Engineer: The target is an arsenate reductase family protein: MTPLFLQYPACSTCQKAKKWLIENNIEYTNRLIVEDNPTVEELKAWIPRSGLPIKKFFNTSGLVYKELKLSEKLPSMTEEEQIALLATNGKLVKRPLVVTDSFVLVGFKPDEWEKLK

The starting antibody Fv, numbered sequentially along each chain, is: VH: DVQLQESGPSLVKPSQTLSLTCSVTGDKKTGPWWSWIRKFPGNRLEYMGFVFTEFVTFYNPSLKSRISITRDTSKNQYYLDLNSVTTEDTATYYCANLTEGYWGQGTLVTVSA VL: DIVLTQSPATLSVTPGNSVSLSCRASQSIGKSLHWYQQKSHESPRLLIKYAKRLASGIPSRFSGSGSGTDFTLSINSVETEDFGMYFCQQKYNLIYTFGGGTKLEIK

Co-folded model of the target and the binder:
């Protein structure tokens, strides 16, 4: 399967991840995480496939996260509510993401991204 | 299809509270992000805010001391309360789901003594 | 607030001709700019998402371009149904703002 690479071009971490993919000759399908944001159904599948807690999918350094004061509010929300919230605004979603049939990578971590080779 | 319909008074006196209801009908749920927008005479649009859950709301800072947006999921209704209105609050009020781009038809509210 | 300035305020066109409408933002908003059409006594209709992505059901004669601060909505071969008001809207932050509009009218 060709990996799905969800990224935001203005983000420096996404630029580093894109460079890493090209330098390692990894073919990928590009998806703009803000303009073509993840759906509820996608997040329901991707979060368990990542093996990470749902909080790791939030862009906690982002302006939307801070303005909604989500650090205070997420603990009182159900997982279903948190997924619905992530699907409303792509700026809330942690980037980059890489999605494959067997695993999901959240954020750019070169040692973890070795699985793409 | 999803349909949005605003309802409430068309005339409100200064210093009173403007209260509007948005009723949502249809088979398909839209996203949970329910917004209110108003259009002033002269066609200027102002974003008022949204409700997502009882815990997650956003209000335009220009209105935040006067505005409340709430929901009743059992009735599939969303509410706008705007306190202490003046004639400058005369506008057409829209409810909308801006994630999907669905807007109601709007309701004109005149604030006049 | 991010100010959106639309020009011209009114644009007269003969059906069949093409037009371009301008929207300028007071700061860079990347591609977080949407275009709406509103005809008299109707609700706004989403035309373009994220500067250039055509919304569902919108004819291909509509197109958008631009990024940063300068954005253009183009209508190729204007049809009589296209007359009305056109607004840009930014979705860069939660305080969404709208342009003042361009009225497209028959020449």
């Amino acid at each position: 399967m060709t990996p799905l690479f969800l990224q935001y071009p203005a983000c420096s971490t996404c630029q580093k991840a894109k460079k890493w993919l090209i330098e390692n000759n990894i073919e990928y399908t590009n998806r703009l995480i803000v303009e073509d944001n993840p759906t509820v159904e996608e997040l329901k599948a991707w979060i368990p496939r990542s093996g990470l807690p749902i909080k790791k999918f939030f862009n906690t350094s982002g302006l939307v996260y801070k303005e909604l004061k989500l650090s205070e509010k997420l603990p009182s929300m159900t997982e279903e509510e948190q997924i619905a919230l992530l699907a409303t605004n792509g700026k809330l979603v942690k980037r980059p993401l890489v999605v494959t049939d067997s695993f999901v990578l959240v954020g750019f971590k070169p040692d973890e991204w070795e699985k793409l080779k | 299809d999803v349909q949005l319909q605003e309802s409430g008074p068309s005339l409100v006196k200064p210093s009173q509270t403007l209260s509007l209801t948005c009723s949502v009908t249809g088979d398909k749920k839209t996203g949970p992000w329910w917004s209110w927008i108003r259009k002033f005479p002269g066609n200027r649009l102002e974003y008022m805010g949204f409700v997502f859950t009882e815990f997650v709301t956003f209000y335009n800072p220009s209105l935040k001391s006067r505005i409340s947006i709430t929901r009743d999921t059992s009735k599939n209704q969303y509410y706008l309360d705007l306190n202490s209105v003046t004639t400058e609050d005369t506008a057409t009020y829209y409810c909308a789901n801006l994630t999907e781009g669905y807007w109601g038809q709007g309701t004109l509210v005149t604030v006049s003594a | 607030d991010i100010v959106l300035t639309q020009s011209p305020a009114t644009l007269s066109v003969t059906p069949g001709n093409s037009v371009s409408l301008s929207c300028r933002a007071s700061q860079s908003i990347g591609k977080s700019l949407h275009w709406y059409q509103q005809k008299s006594h109707e609700s706004p209709r989403l035309l373009i998402k994220y500067a250039k992505r055509l919304a569902s059901g919108i004819p291909s004669r509509f197109s958008g371009s631009g990024s940063g601060t300068d954005f253009t909505l183009s209508i190729n071969s204007v049809e009589t149904e296209d007359f009305g008001m056109y607004f840009c809207q930014q979705k860069y932050n939660l305080i969404y703002t709208f342009g003042g509009g361009t009225k497209l009218e028959i020449k």

Analyst: Every structure and outcome here reflects a computational prediction, not a laboratory measurement.

Engineer: What does H:V56W do, in the heavy chain's CDR-H2?

Analyst: It brings a large predicted loss. Valine rests against the target's L68, K73 and M77; with tryptophan, no reliable binding arrangement emerges. The bulky ring probably doesn't fit.

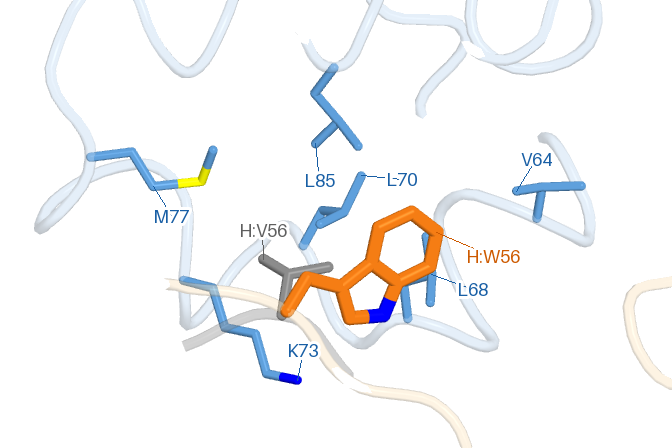
H:V56W overlaid on the earlier pose near L68, K73 and M77, with the old side chain gray, the new orange and target residues blue. The close-ups each come from a single predicted structure, whose polar contacts are dashed; the text goes by what most predictions agree on, which may be fewer bonds.

Engineer: And H:F52L, in the same loop?

Analyst: A predicted loss. Phenylalanine covers M77, A84 and L85 (unprefixed residues are always the target's), while leucine keeps only L85, and H:V56 leaves L68. The smaller side chain seems unable to span this hydrophobic patch.

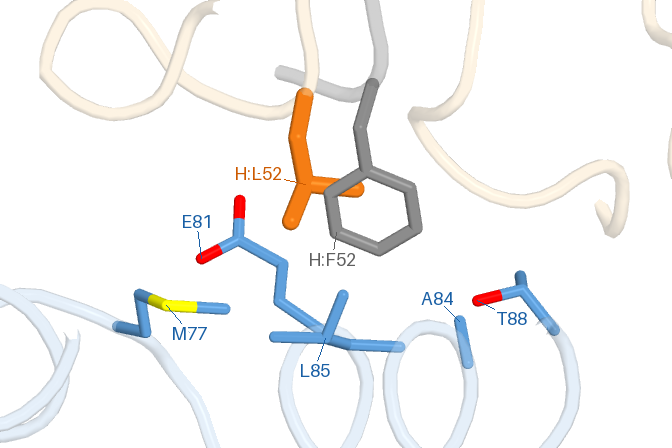
H:F52L beside M77, A84 and L85.

Engineer: How does nearby H:F50T fare?

Analyst: The prediction is a loss. Phenylalanine lies against L68, but threonine finds no lasting contact. The binder shifts, and H:F58 takes over from H:V56 at L68. The ring may help seat the loop.

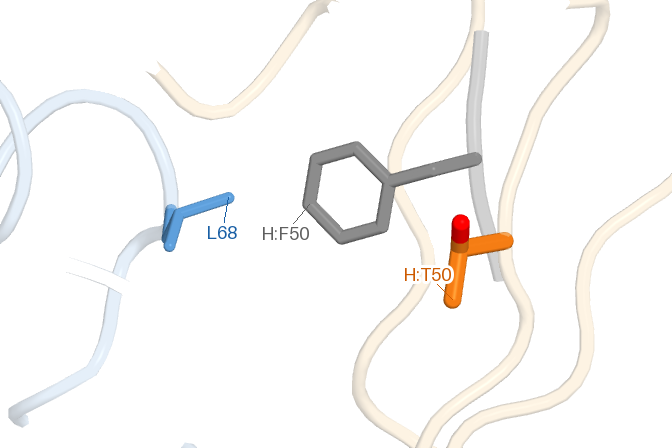
H:F50T beside L68.

Engineer: What about H:F50L/L:L94W, which also changes the light chain's CDR-L3?

Analyst: The predicted loss is large. Originally H:F50 meets L68, and L:L94 nestles against V64, E67 and L68; the variant can't be placed with confidence. Both substitutions reshape the packing around one helix, so neither can be blamed alone.

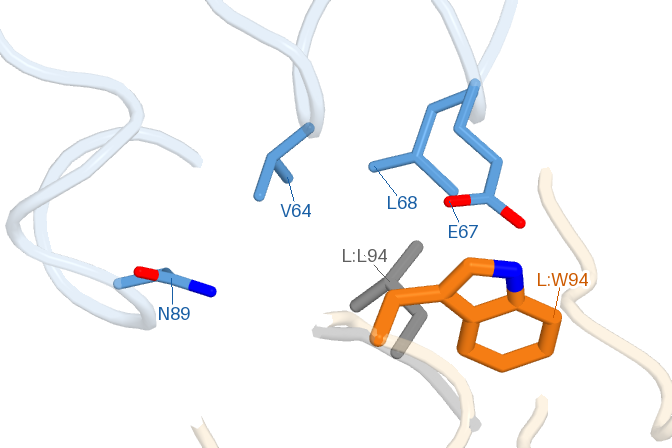
L:L94W overlaid on the earlier pose near V64, E67 and L68.

Engineer: What happens with L:R53Y in CDR-L2?

Analyst: It gives a predicted loss. Tyrosine still leans on E35 but lacks arginine's hydrogen bond to that residue's backbone. That bond, or the positive charge beside an acidic loop, may matter in this setting.

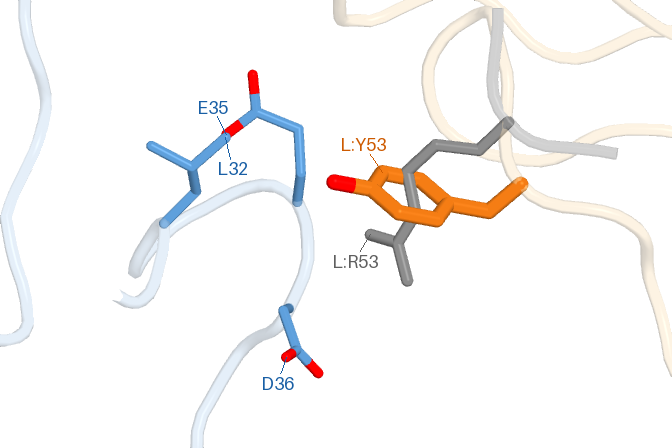
L:R53Y beside E35 and D36.

Engineer: And L:G30D in CDR-L1?

Analyst: A predicted gain, making this the working design. Glycine has no stable contact, whereas aspartate hydrogen-bonds to Y8. L:R53 also trades its bond to E35's backbone for a salt bridge with that residue. Either change could contribute.

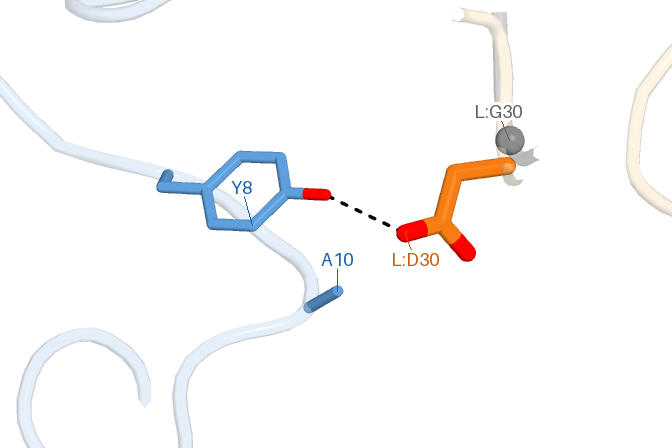
L:G30D beside Y8 and A10.

Engineer: How does H:V56I compare with that?

Analyst: It is predicted to be about level. Valine now touches L68, L70 and M77; isoleucine swaps L70 for K73. H:F58 picks up E67, but H:F52 loses T88 and the L:R53 salt bridge disappears. An extra carbon seems tolerable, without benefit, so valine stays.

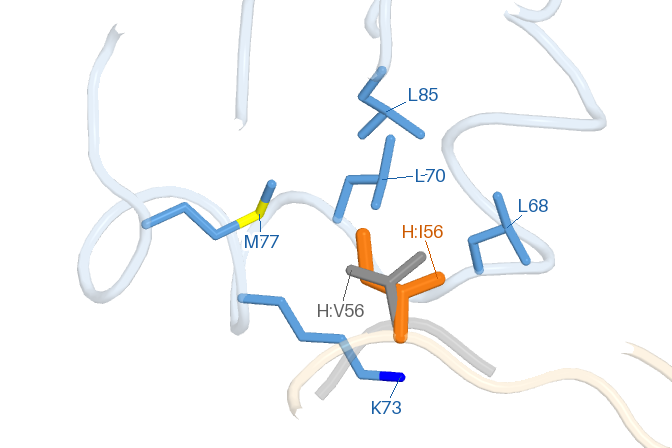
H:V56I among L68, L70, K73 and M77.

Engineer: What does L:N93K do in CDR-L3?

Analyst: Essentially nothing, by prediction. Asparagine only grazes E67, and lysine makes no persistent contact despite its complementary charge. L:D30 settles against Y8, but the working design stands.

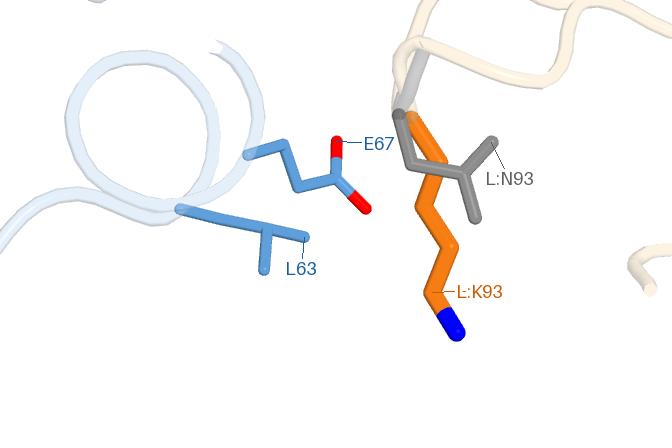
L:N93K near L63 and E67.

Engineer: And H:F55Y/L:Y50N, in CDR-H2 and CDR-L2?

Analyst: Together they give a predicted loss. H:Y55 keeps the backbone bond to K73 and adds S76. L:N50 gives up tyrosine's packing on V34, though it still touches E35 and bonds to its backbone. Other contacts form, but H:F52 loses T88 and L:R53 leaves E35. Weaker coverage of the V34 and E35 loop is a possible cause.

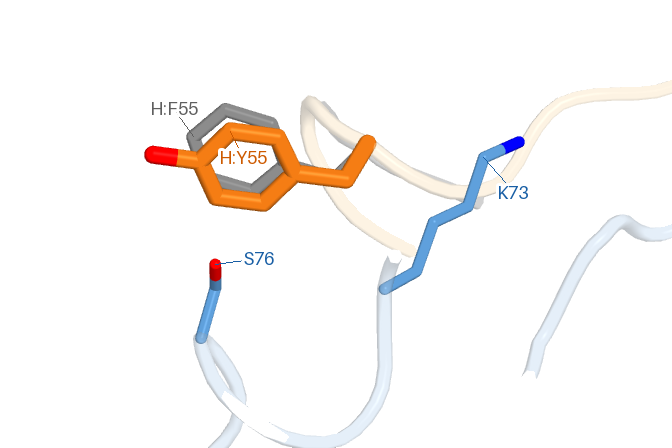
H:F55Y beside K73 and S76.

Engineer: What about H:L98N/L:S32D, in CDR-H3 and CDR-L1?

Analyst: This pair yields a predicted gain and becomes the working design. H:L98 has no regular partner, while asparagine hydrogen-bonds to T88's backbone. At L:32, serine's hydrogen bond to K91 becomes a salt bridge, pairing opposite charges. L:R53 also regains its bond to E35's backbone. The credit can't be divided between the substitutions.

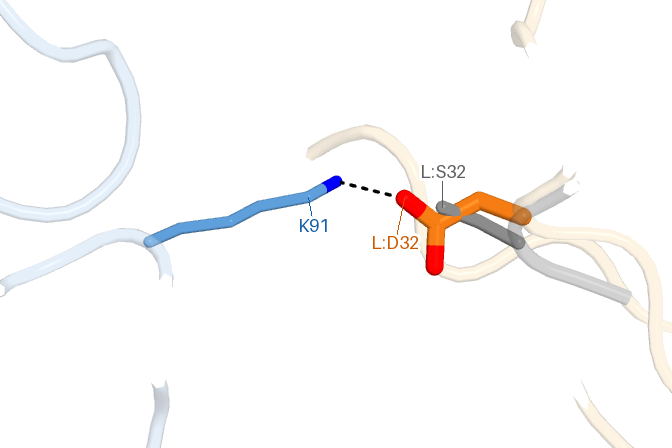
L:S32D beside K91.

Engineer: What follows from L:D30V?

Analyst: Little predicted change. Valine merely brushes Y8 where aspartate hydrogen-bonds, and L:R53 drops its bond to E35's backbone. Aspartate stays, but the Y8 bond looks dispensable in this design.

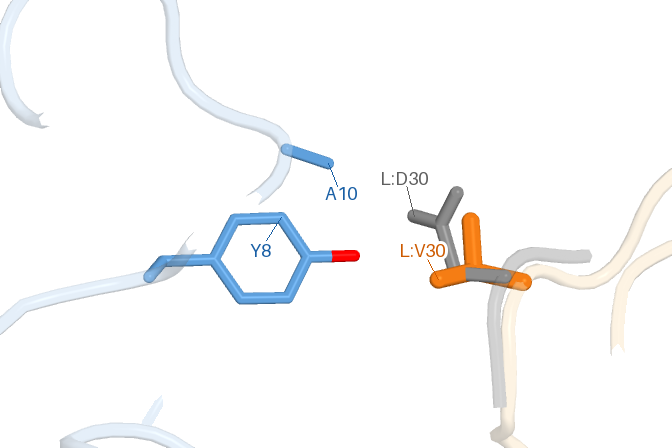
L:D30V beside Y8 and A10.

Engineer: And L:Y50F?

Analyst: The prediction holds steady. Phenylalanine covers V34 and E35 just as tyrosine does, suggesting the hydroxyl is optional. H:N98 and L:R53 lose their bonds to the target's backbone without evident cost. Tyrosine remains.

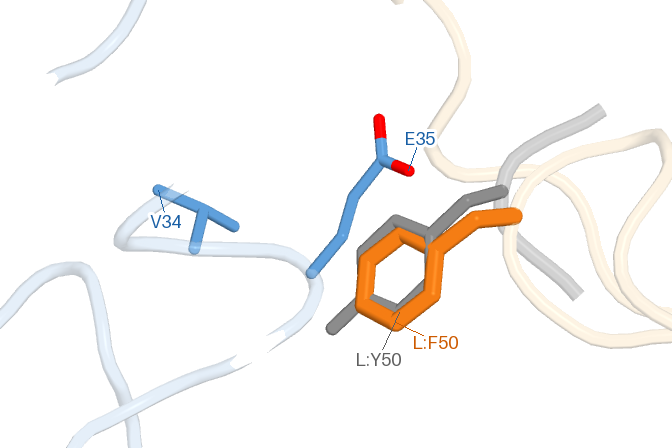
L:Y50F against V34 and E35.

Engineer: How does L:D30G/L:R53Y come out?

Analyst: Roughly even in the prediction, so it isn't kept. Glycine forfeits the Y8 bond, and tyrosine retains packing on E35 without arginine's hydrogen bond or salt bridge. Given the earlier results at these positions, the contacts don't explain this tie. Perhaps the interactions added at T88 and K91 make these less necessary.

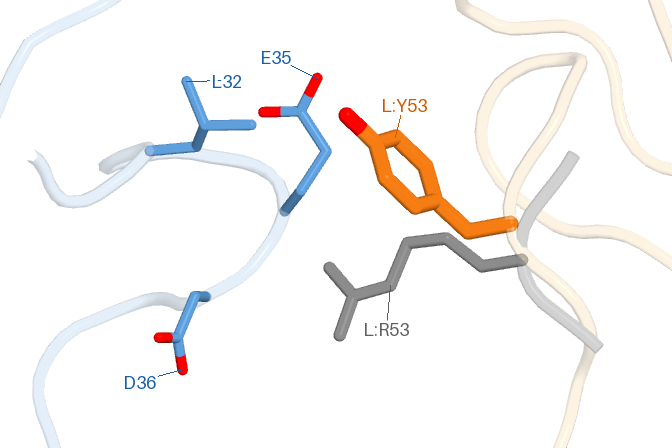
L:R53Y beside E35 and D36.

Engineer: What about H:F50W/L:Y50S?

Analyst: A large loss is predicted. Tryptophan still meets L68, but serine abandons V34 and E35. CDR-H2 gains contacts with M77 and E81, while H:W33 loses N89, H:N98 its T88 bond and L:D30 its Y8 bond. Added bulk, the missing ring or both could be responsible.

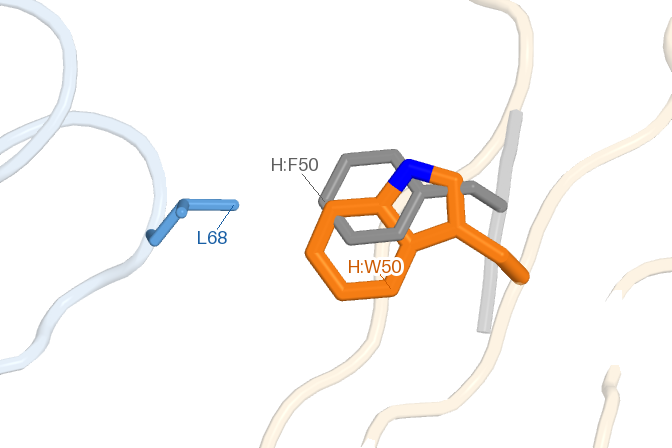
H:F50W beside L68.

Engineer: And H:F52K/L:Y50S?

Analyst: That design suffers a large predicted loss, with no dependable placement on the target. It removes both the ring covering A84, L85 and T88 and the ring covering V34 and E35. Lysine's charge probably suits the former patch poorly, but its effect isn't isolated.

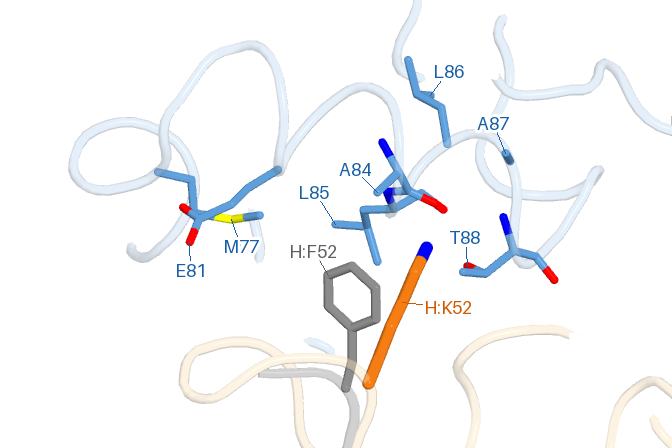
H:F52K overlaid on the earlier pose near A84, L85 and T88.

Engineer: What does H:F52E do by itself?

Analyst: It causes a large predicted loss. In place of phenylalanine's packing on A84, L85 and T88, glutamate just skims the latter two. H:N98 loses its T88 bond, and L:L94 loses V64. Taken with leucine's result, this suggests the site needs a broad hydrophobic face.

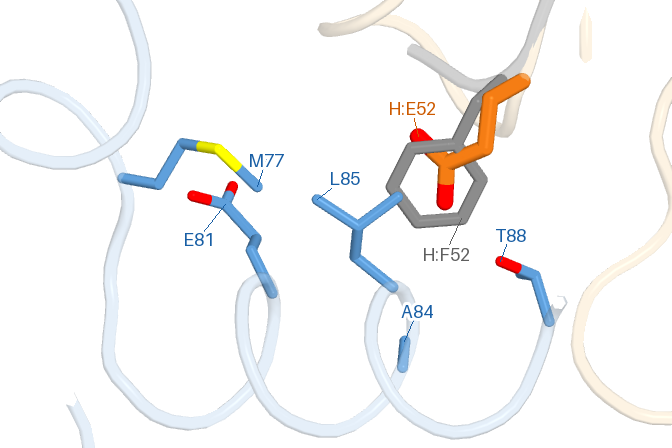
H:F52E beside A84, L85 and T88.

Engineer: How about H:F55V/L:K52S, in CDR-H2 and CDR-L2?

Analyst: It scores a predicted gain and becomes the working design. Valine preserves the backbone bond to K73, which needs no aromatic ring. Neither lysine nor serine at L:52 holds a target contact. H:V56 newly reaches L85, perhaps reflecting closer seating, but which substitution helps is unresolved.

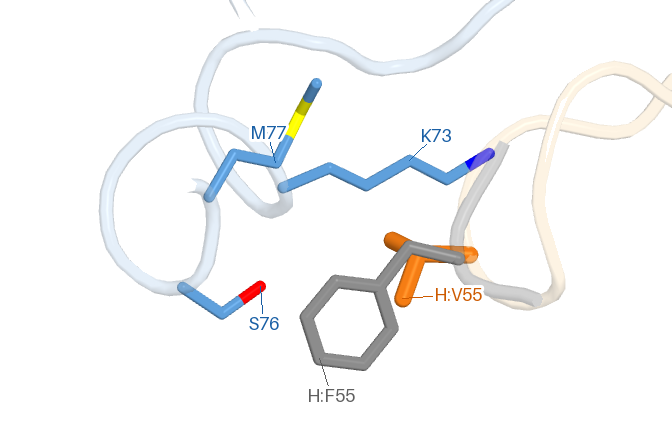
H:F55V near K73, S76 and M77.

Engineer: And H:G31L/H:T99K, in CDR-H1 and CDR-H3?

Analyst: No appreciable change is predicted. Leucine, like glycine, hardly reaches T88, and neither threonine nor lysine at H:99 engages the target consistently. Both positions seem peripheral, and the pair isn't kept.

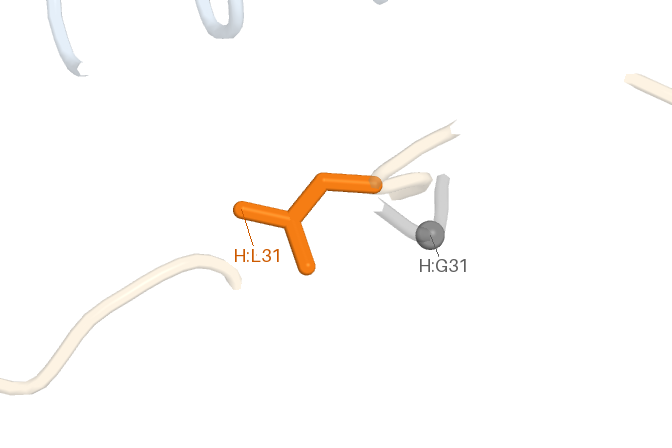
H:G31L, with no target residue close enough to draw.

Engineer: Which design is best overall?

Analyst: The one carrying L:G30D, H:L98N/L:S32D and H:F55V/L:K52S. It shows a large predicted gain over the start, with a confidently modelled interface: VH: DVQLQESGPSLVKPSQTLSLTCSVTGDKKTGPWWSWIRKFPGNRLEYMGFVFTEVVTFYNPSLKSRISITRDTSKNQYYLDLNSVTTEDTATYYCANNTEGYWGQGTLVTVSA VL: DIVLTQSPATLSVTPGNSVSLSCRASQSIDKDLHWYQQKSHESPRLLIKYASRLASGIPSRFSGSGSGTDFTLSINSVETEDFGMYFCQQKYNLIYTFGGGTKLEIK

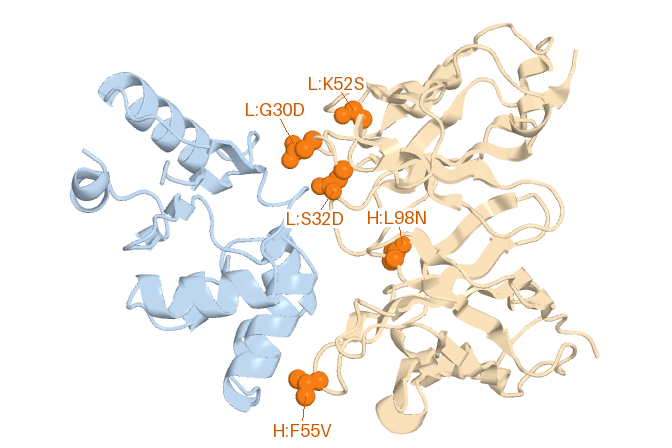
The final complex, with the target pale blue, the binder pale orange and side chains differing from the start as orange spheres.

Engineer: What does this target want from a binder?

Analyst: The predictions favor hydrophobic packing on its helices. That means phenylalanine at H:52 over A84, L85 and T88, phenylalanine at H:50 against L68, and compact valine or isoleucine at H:56. H:W33 contacts L68, T88 and N89, though it is never varied. L:L94 meets V64, E67 and L68, and an aromatic ring at L:50 covers V34 and E35.

Around that core, they favor aspartate at L:32 facing K91 together with asparagine at H:98, and valine at H:55 together with serine at L:52. Backbone bonds link H:55 to K73, and L:K91 and L:Y92 to the target's K91. L:D30 at Y8 and L:R53 at E35 help early but appear replaceable later.

The predictions argue against a smaller or charged side chain at H:52, threonine at H:50 and tryptophan at H:56. Small polar residues at L:50, tryptophan at L:94, and leucine or tryptophan at H:50 also look risky, although they appear only in paired substitutions.